# Editing a minibinder against a Biomphalaria Stn1 domain protein

The target is an Stn1 C-terminal domain-containing protein from the snail Biomphalaria, possibly just one domain of it. The site combines a helical face with the exposed edge of a neighbouring strand. The 78-residue binder meets it with three helices and a short strand.

Target sequence: MCILMQKDASAKTDDLETAKRDALETLTSVLLHLESSNGCVLSRPGQIFEVIRPGCPLANKVMAIINEACAGGKNAERGCHRLQVEDTLRRSRDYSSVPACVVTYLLDCLETSSDLFMSEPQRYMALQT

Starting binder: MKKLEKALKILKKKLSKVFYKLGKEFGLDDEEVDEIISEIIDDLVDEKEIITVEELVDEIFDLMIEFYEKKKKKKKKK

Predicted starting complex, target first:
């Protein structure tokens, strides 16, 4: 029943706009689900998602937190507790709402990549290469 | 193997379904749509730190139009 409609004759700009809107909604919905169920992405304002991996912006922030915590004081021997990482992120301007599953995913990634090691349960230190 | 790659499989399936109908209007079969979606999504693992949803969607549309115009040129030359 392909009557005679031509796809290149501007034959429904509405169809293209509908497909774009559906794609935006689908992509956003799936990425939000991945954030909450897996933690591999982090939602940001403006329909933006950060991909969570070593070297991503959140990873750089977390590495800085751990390095500062371990540079002196009480954490130098035992490592930085995950709760201190989360508390420091909560006080930051850009990462105040990072879900716990995203922090878990990131810490696992950084440990797997040998950027961190778990010195005690839930305590992390930066690794030297 | 990262959990990200498994998550991207789900994304590929759901996003491809959105474009199957439109792809047919541009002369693309479902497998060609799958290929376009897969290529764009696979680049996320290697190149992107940030996913801007609108930019990604626009990239998908641009590639689909490119495939359509290539097919249209081939048919016209015959």
């Amino acid at each position: 029943m392909c009557i005679l409609m031509q796809k290149d004759a501007s034959a429904k700009t509405d169809d293209l706009e509908t497909a774009k809107r559906d794609a935006l909604e689908t992509l956003t919905s799936v990425l939000l689900h991945l954030e909450s169920s897996n933690g591999c992405v982090l939602s940001r304002p403006g329909q933006i998602f950060e991909v969570i991996r070593p070297g991503c912006p959140l990873a750089n922030k977390v590495m800085a937190i751990i390095n500062e915590a371990c540079a002196g004081g009480k954490n130098a021997e035992r490592g930085c507790h995950r709760l201190q990482v989360e508390d420091t992120l909560r006080r930051s301007r850009d990462y105040s709402s990072v879900p716990a599953c995203v922090v878990t995913y990131l810490l696992d990634c950084l440990e797997t990549s040998s950027d961190l090691f778990m010195s005690e349960p839930q305590r992390y230190m930066a690794l030297q290469t | 193997m990262k959990k990200l790659e498994k998550a991207l499989k789900i994304l590929k399936k759901k996003l491809s379904k959105v474009f199957y109908k439109l792809g047919k209007e541009f002369g693309l079969d479902d497998e060609e749509v799958d290929e376009i979606i897969s290529e764009i999504i696979d680049d996320l693992v290697d190149e992107k730190e940030i996913i801007t949803v609108e930019e990604l969607v626009d990239e998908i549309f641009d590639l689909m139009i490119e495939f359509y115009e290539k097919k249209k040129k081939k048919k016209k030359k015959k």

All structures here are computed, as is every verdict on whether an edit helps, hurts or leaves binding alone. Each design is built on the running best and compared with it. Residues belong to the binder unless marked as the target's.

## Design 1: K14A, E25R

These first-helix edits leave predicted binding about the same. R25 replaces a like-charge encounter with target D15 by a salt bridge, while A14 loses most of the lysine's packing on target V30. The effects may cancel, or both may be small. The starting binder remains the running best.

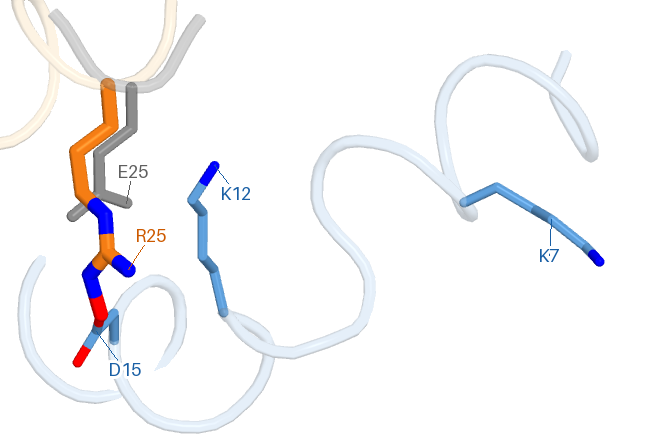
E25R beside target K7, K12 and D15, with the old side chain gray, the new one orange and target residues blue. These views use one predicted model apiece and draw its polar contacts as dashes; the text counts only contacts that most of the models share.

## Design 2: E25D, E49L

The prediction is level, so neither edit is kept. D25 still puts negative charge near target D15. In the loop before the binder's strand, L49 keeps the backbone hydrogen bond to target V51 and adds packing on target R53 and C56, without evident benefit.

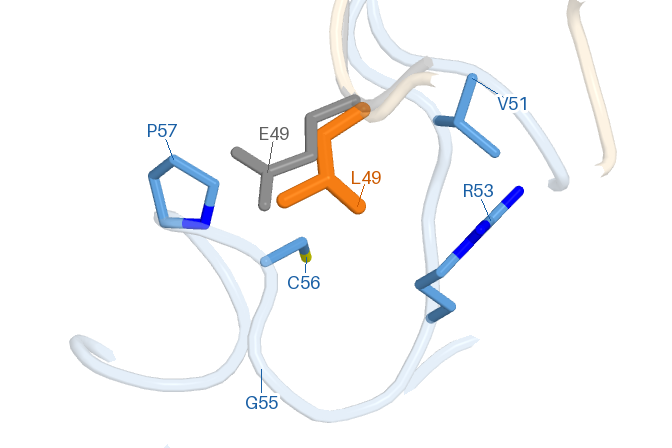
E49L near target V51, R53 and C56.

## Design 3: F26L, I50S, T52D

This design outperforms in silico and becomes the running best. On the strand, D52 settles against target I48, while S50 gives up most of the isoleucine's packing on target I48 and E50. L26, in the first helix, loses the phenylalanine's contact with target L16. With more packing lost than gained, the contacts do not explain the improvement.

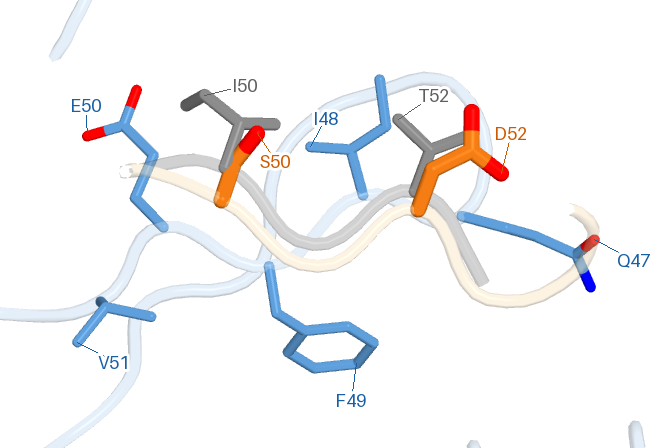
I50S and T52D along target residues Q47 to V51.

## Design 4: D46W, K48Y, Y68K

Predicted binding holds steady, and the edits are dropped. In the second helix, W46 only grazes target R53, as the aspartate did. Y48 retains its hydrogen bond to that arginine, which comes from the backbone and needs no particular side chain. K68 loses a faint contact with target Q6.

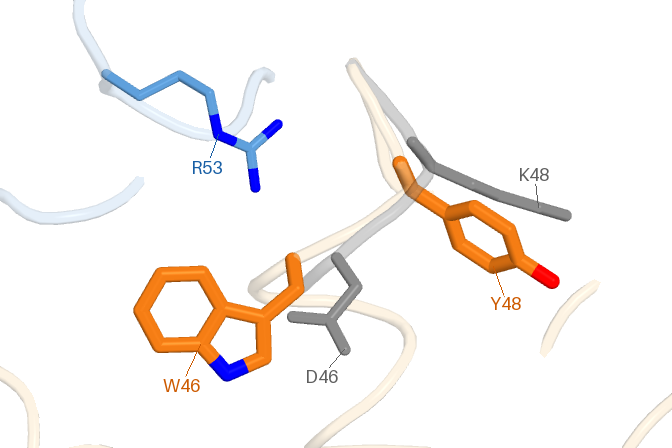
K48Y and D46W beside target R53.

## Design 5: K14E, V53T

The result is a computed tie, leaving design 3 in place. E14 rests on target V30 despite the reversed charge. At the start of the third helix, T53 loses packing on target L24 and Q47 but adds a hydrogen bond to the latter's backbone, possibly an even trade.

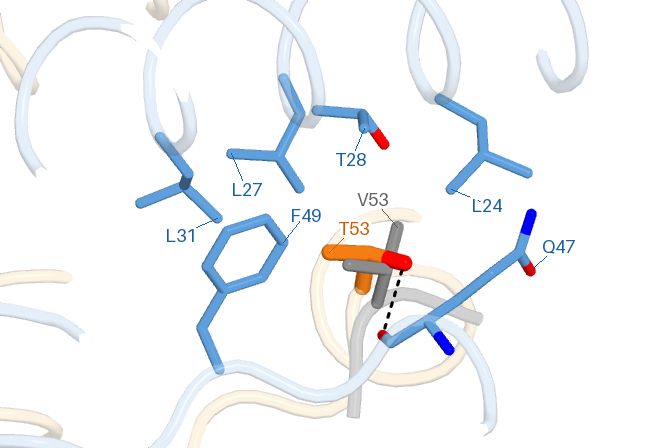
V53T among target L24, L27, Q47 and F49.

## Design 6: K3Y, A7V, F19L

These first-helix edits are predicted to diminish binding and are discarded. Y3 stays on target Y105 but loses the lysine's hydrogen bonds to target N38. The bulkier V7 reaches target C40, which L4 stops touching, and L19 largely withdraws from target A23. Crowding at 7 or a gap at 19 could contribute, but neither is isolated.

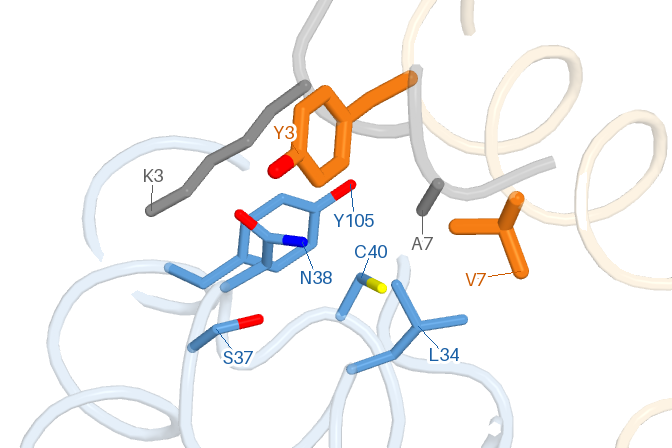
K3Y and A7V near target L34, N38, C40 and Y105.

## Design 7: L26F, V57L, D58A

The modelled interface deteriorates, so design 3 stands. In the third helix, A58 cannot form the aspartate's salt bridge with target K20, and L57 keeps target L24 but loses target A23. The restored F26 finds no lasting partner. The missing charge pair is one plausible cause.

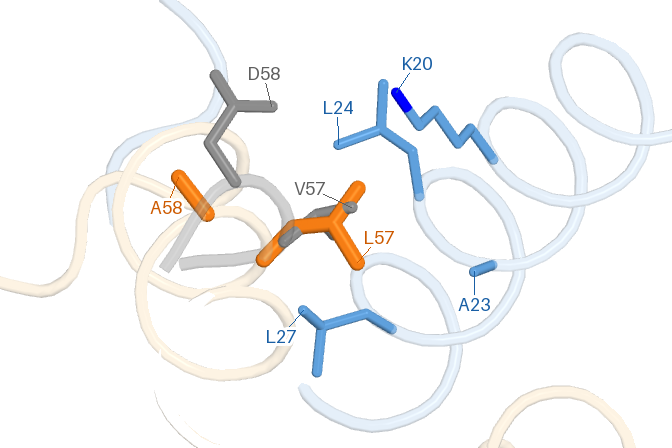
V57L and D58A facing target K20, A23 and L24.

## Design 8: S50T, Y68S

Predicted binding is essentially unchanged, and neither edit carries forward. Threonine's extra methyl group restores packing on target I48 and E50, while S68 loses the slight touch on target Q6. Neither contact appears to matter much.

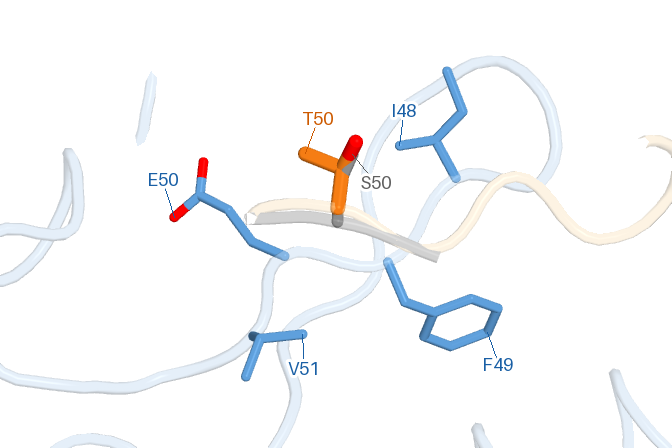
S50T beside target I48, F49, E50 and V51.

## Design 9: L15R, L56Q, F61H

This design is predicted to bind far more weakly and is rejected. L15 in the first helix and L56 in the third both covered target L27, but R15 loses it and Q56 hardly reaches it. H61 leaves target L16, A19 and K20 for target I3, and the binder shifts position. Putting polar groups into a hydrophobic interface probably explains the drop, though the blame cannot be divided.

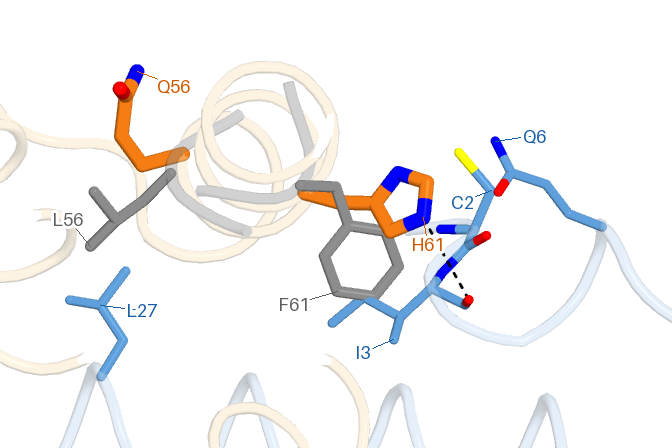
F61H and L56Q with target I3 and L27, the old binder overlaid on the new pose.

## Design 10: L11M, K14A, L56V

The design performs on par in silico and is not kept. M11 packs on target V30 and L34, A14 again loosens from target V30, and V56 still covers target L27. Swapping one hydrophobic side chain for another seems tolerable at 11 and 56.

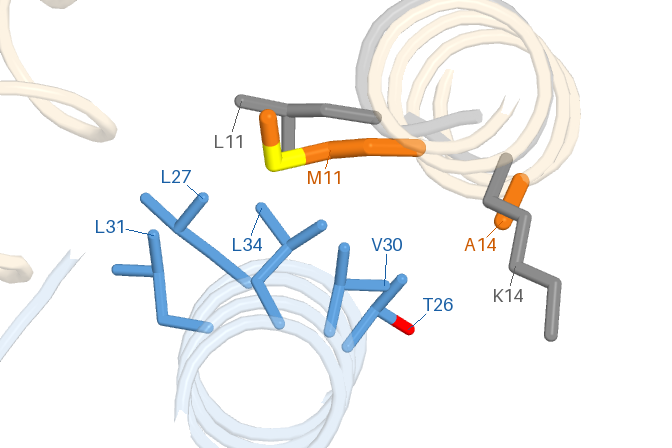
L11M and K14A facing target T26, V30 and L34.

## Design 11: D52F, V53I, D58L

This combination comes out far behind in the prediction and is dropped. F52 still lies on target I48, and I53 keeps the valine's contacts while adding target T28. L58 forfeits the salt bridge to target K20, echoing design 7. That shared loss suggests D58 matters, though the added bulk at 52 and 53 may also cost something.

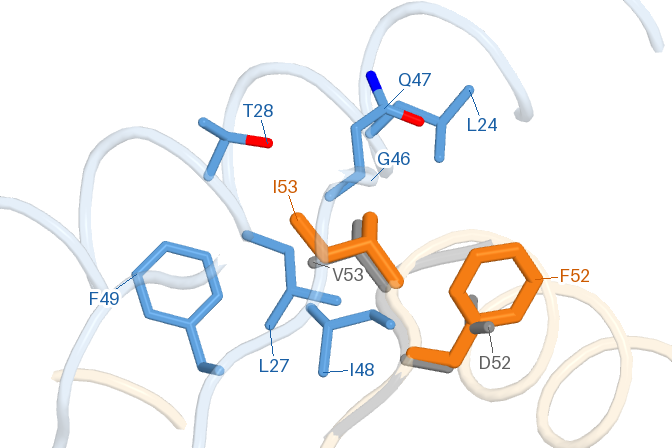
V53I and D52F near target L24, L27, T28 and I48.

## Design 12: K14R, D46N

Modelled binding does not move appreciably, so design 3 stays. R14 lies on target V30 as the lysine did, and N46 only brushes target R53. These conservative swaps preserve the contacts.

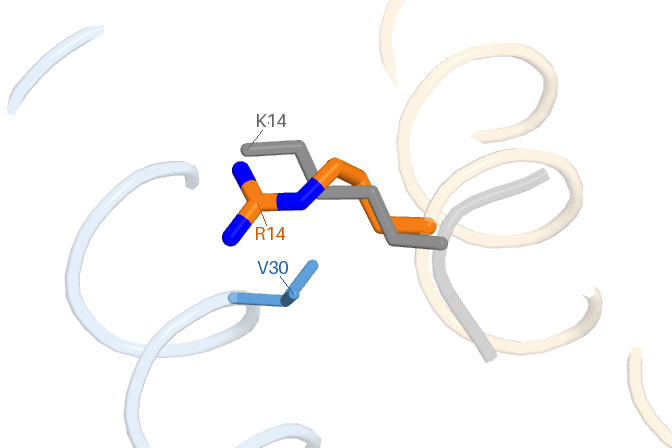
K14R beside target V30.

## Design 13: K3N, L44D, Y68L

The design underperforms in silico and is set aside. N3 keeps target Y105 but loses target N38, while D44 and L68 lose marginal contacts with target R53 and Q6, respectively. A charge replacing leucine at 44 might also unsettle the binder's second helix, but the cause is unresolved.

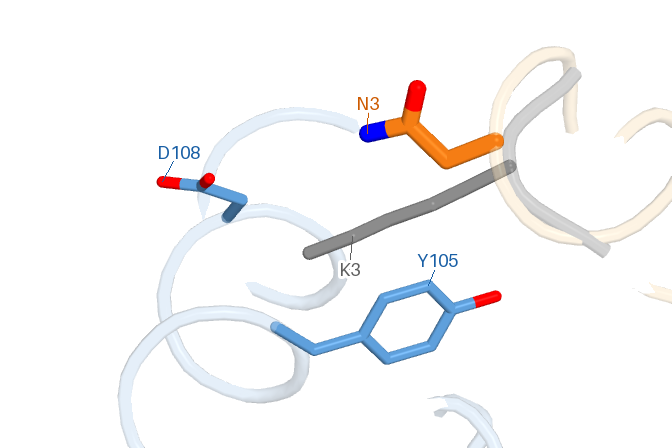
K3N near target Y105 and D108, the old binder overlaid on the new pose.

## Design 14: E25K, F61L

This pair is predicted to boost binding and becomes the running best. K25 turns repulsion from target D15 into a salt bridge. The smaller L61 keeps target K20 but releases target L16 and A19, while L22 gains target D15 and A19, and V57 gains target K20. Design 1 made a similar salt bridge without a net gain, so repacking may contribute here.

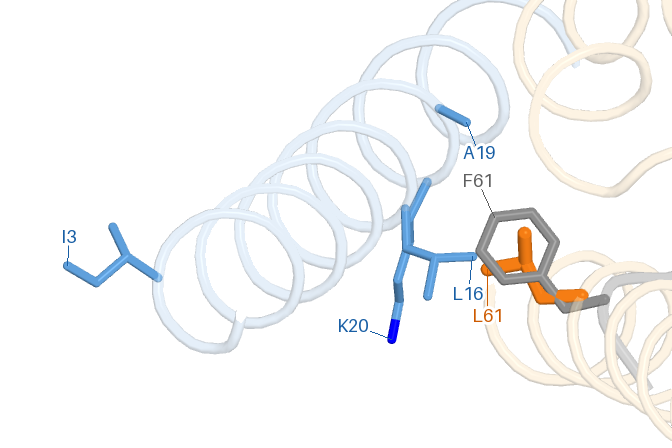
F61L near target L16, A19 and K20.

## Design 15: E39N, S50Y, Y68R

No real difference emerges in the prediction, and design 14 stays. Y50 packs on target I48 and E50, R68 hydrogen-bonds to target S10, and position 39 remains out of contact. Extra contacts at these edges bring no net reward.

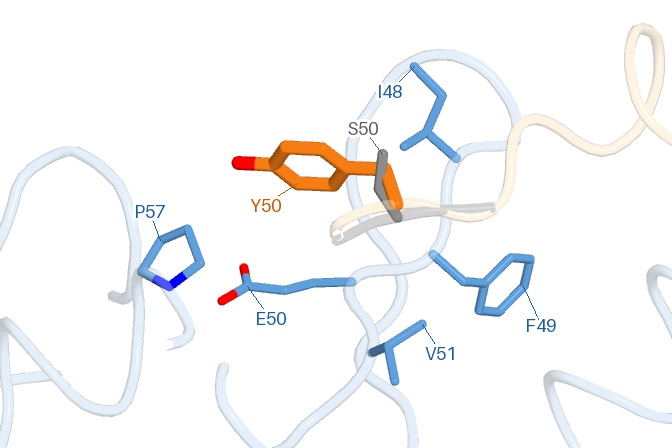
S50Y beside target I48 and E50.

## Design 16: A7T, K14F

The binder is predicted to bind more weakly, so both edits go. T7 adds packing on target C40 and a hydrogen bond to target N38. F14 keeps target V30, but L11 loses it. As with valine in design 6, a branched residue at 7 may be too bulky, although the phenylalanine could also be responsible.

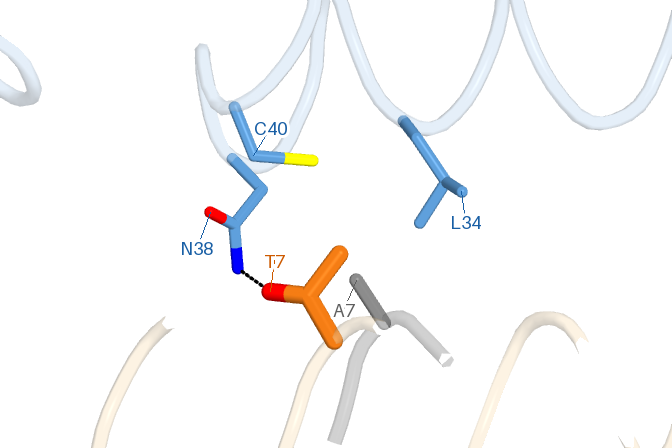
A7T among target L34, N38 and C40.

## Design 17: F19V, K48Q, E49R

These edits come out behind in the prediction and are not retained. V19 loses target A19 and A23, and R49 loses the backbone hydrogen bond to target V51. Q48 still bonds to target R53, but the binder sits differently. A smaller residue at 19 has again accompanied a decline, though the disrupted backbone pairing is equally plausible as a cause.

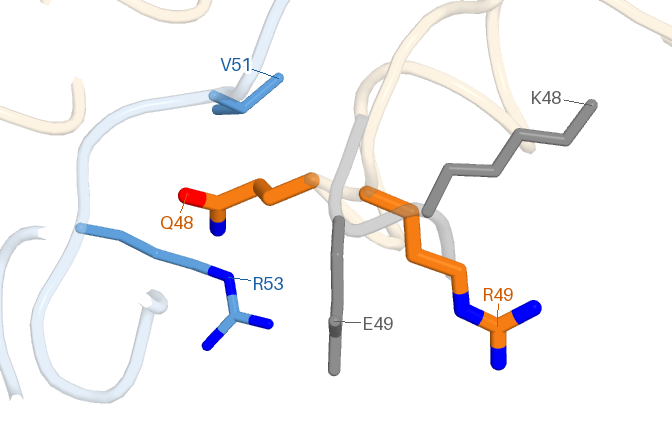
E49R and K48Q near target V51 and R53.

## Design 18: K3P, E49G, S50T

The modelled interface improves, and all three edits are kept. G49 preserves the backbone bond to target V51, on which L4 and V45 now pack, and L11 gains target L27. K48 loses its bond to target R53, and T50 only skims the target strand.

P3 scarcely touches target N38 and Y105, so losing N38 alone is a poor explanation for designs 6 and 13. Glycine's flexibility may help the loop settle, but no edit is isolated.

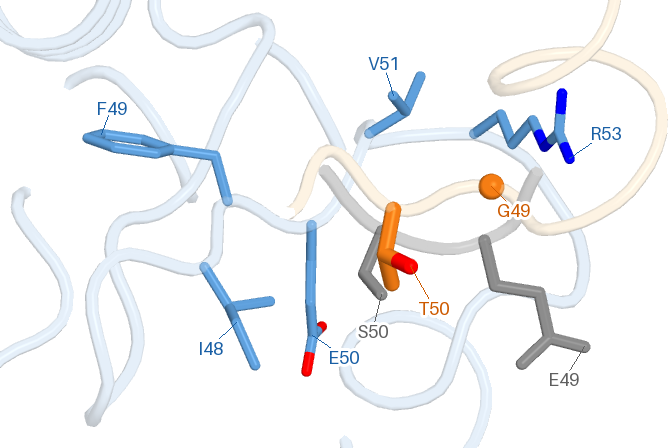
E49G and S50T near target I48 to V51 and R53.

## What this target wants

Design 18 is the overall best and is predicted to bind far more tightly than the start. It carries K3P, E25K, F26L, E49G, I50T, T52D and F61L.

Final binder: MKPLEKALKILKKKLSKVFYKLGKKLGLDDEEVDEIISEIIDDLVDEKGTIDVEELVDEILDLMIEFYEKKKKKKKKK

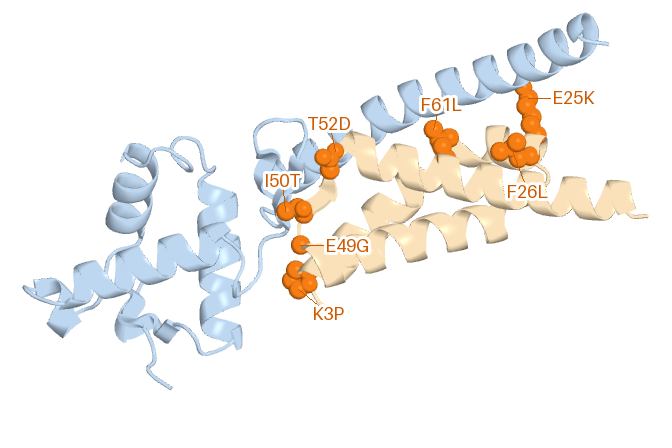
The final complex, with the target pale blue, the binder pale orange and side chains that differ from the start as orange spheres.

The predictions favor hydrophobic cover over the target's helical face. L11, L15, V53 and L56 surround target L27, while V18, F19 and V57 cover target A23. Beside these, the backbones of G49, I51 and V53 pair with target V51, F49 and Q47, respectively.

At the rim, they favor complementary charge: E54 and D58 against target K20, and lysine at 25 against target D15. Leucine suits 61, and alanine looks safest at 7. Positions 46 and 50 appear permissive, as does 14, with phenylalanine in doubt.

Since all edits came in groups, the warnings are inferences. The predictions argue against polar replacements at 15, 56 and 61 together, shrinking F19, removing the charge at 58, and breaking the backbone pairing at 49.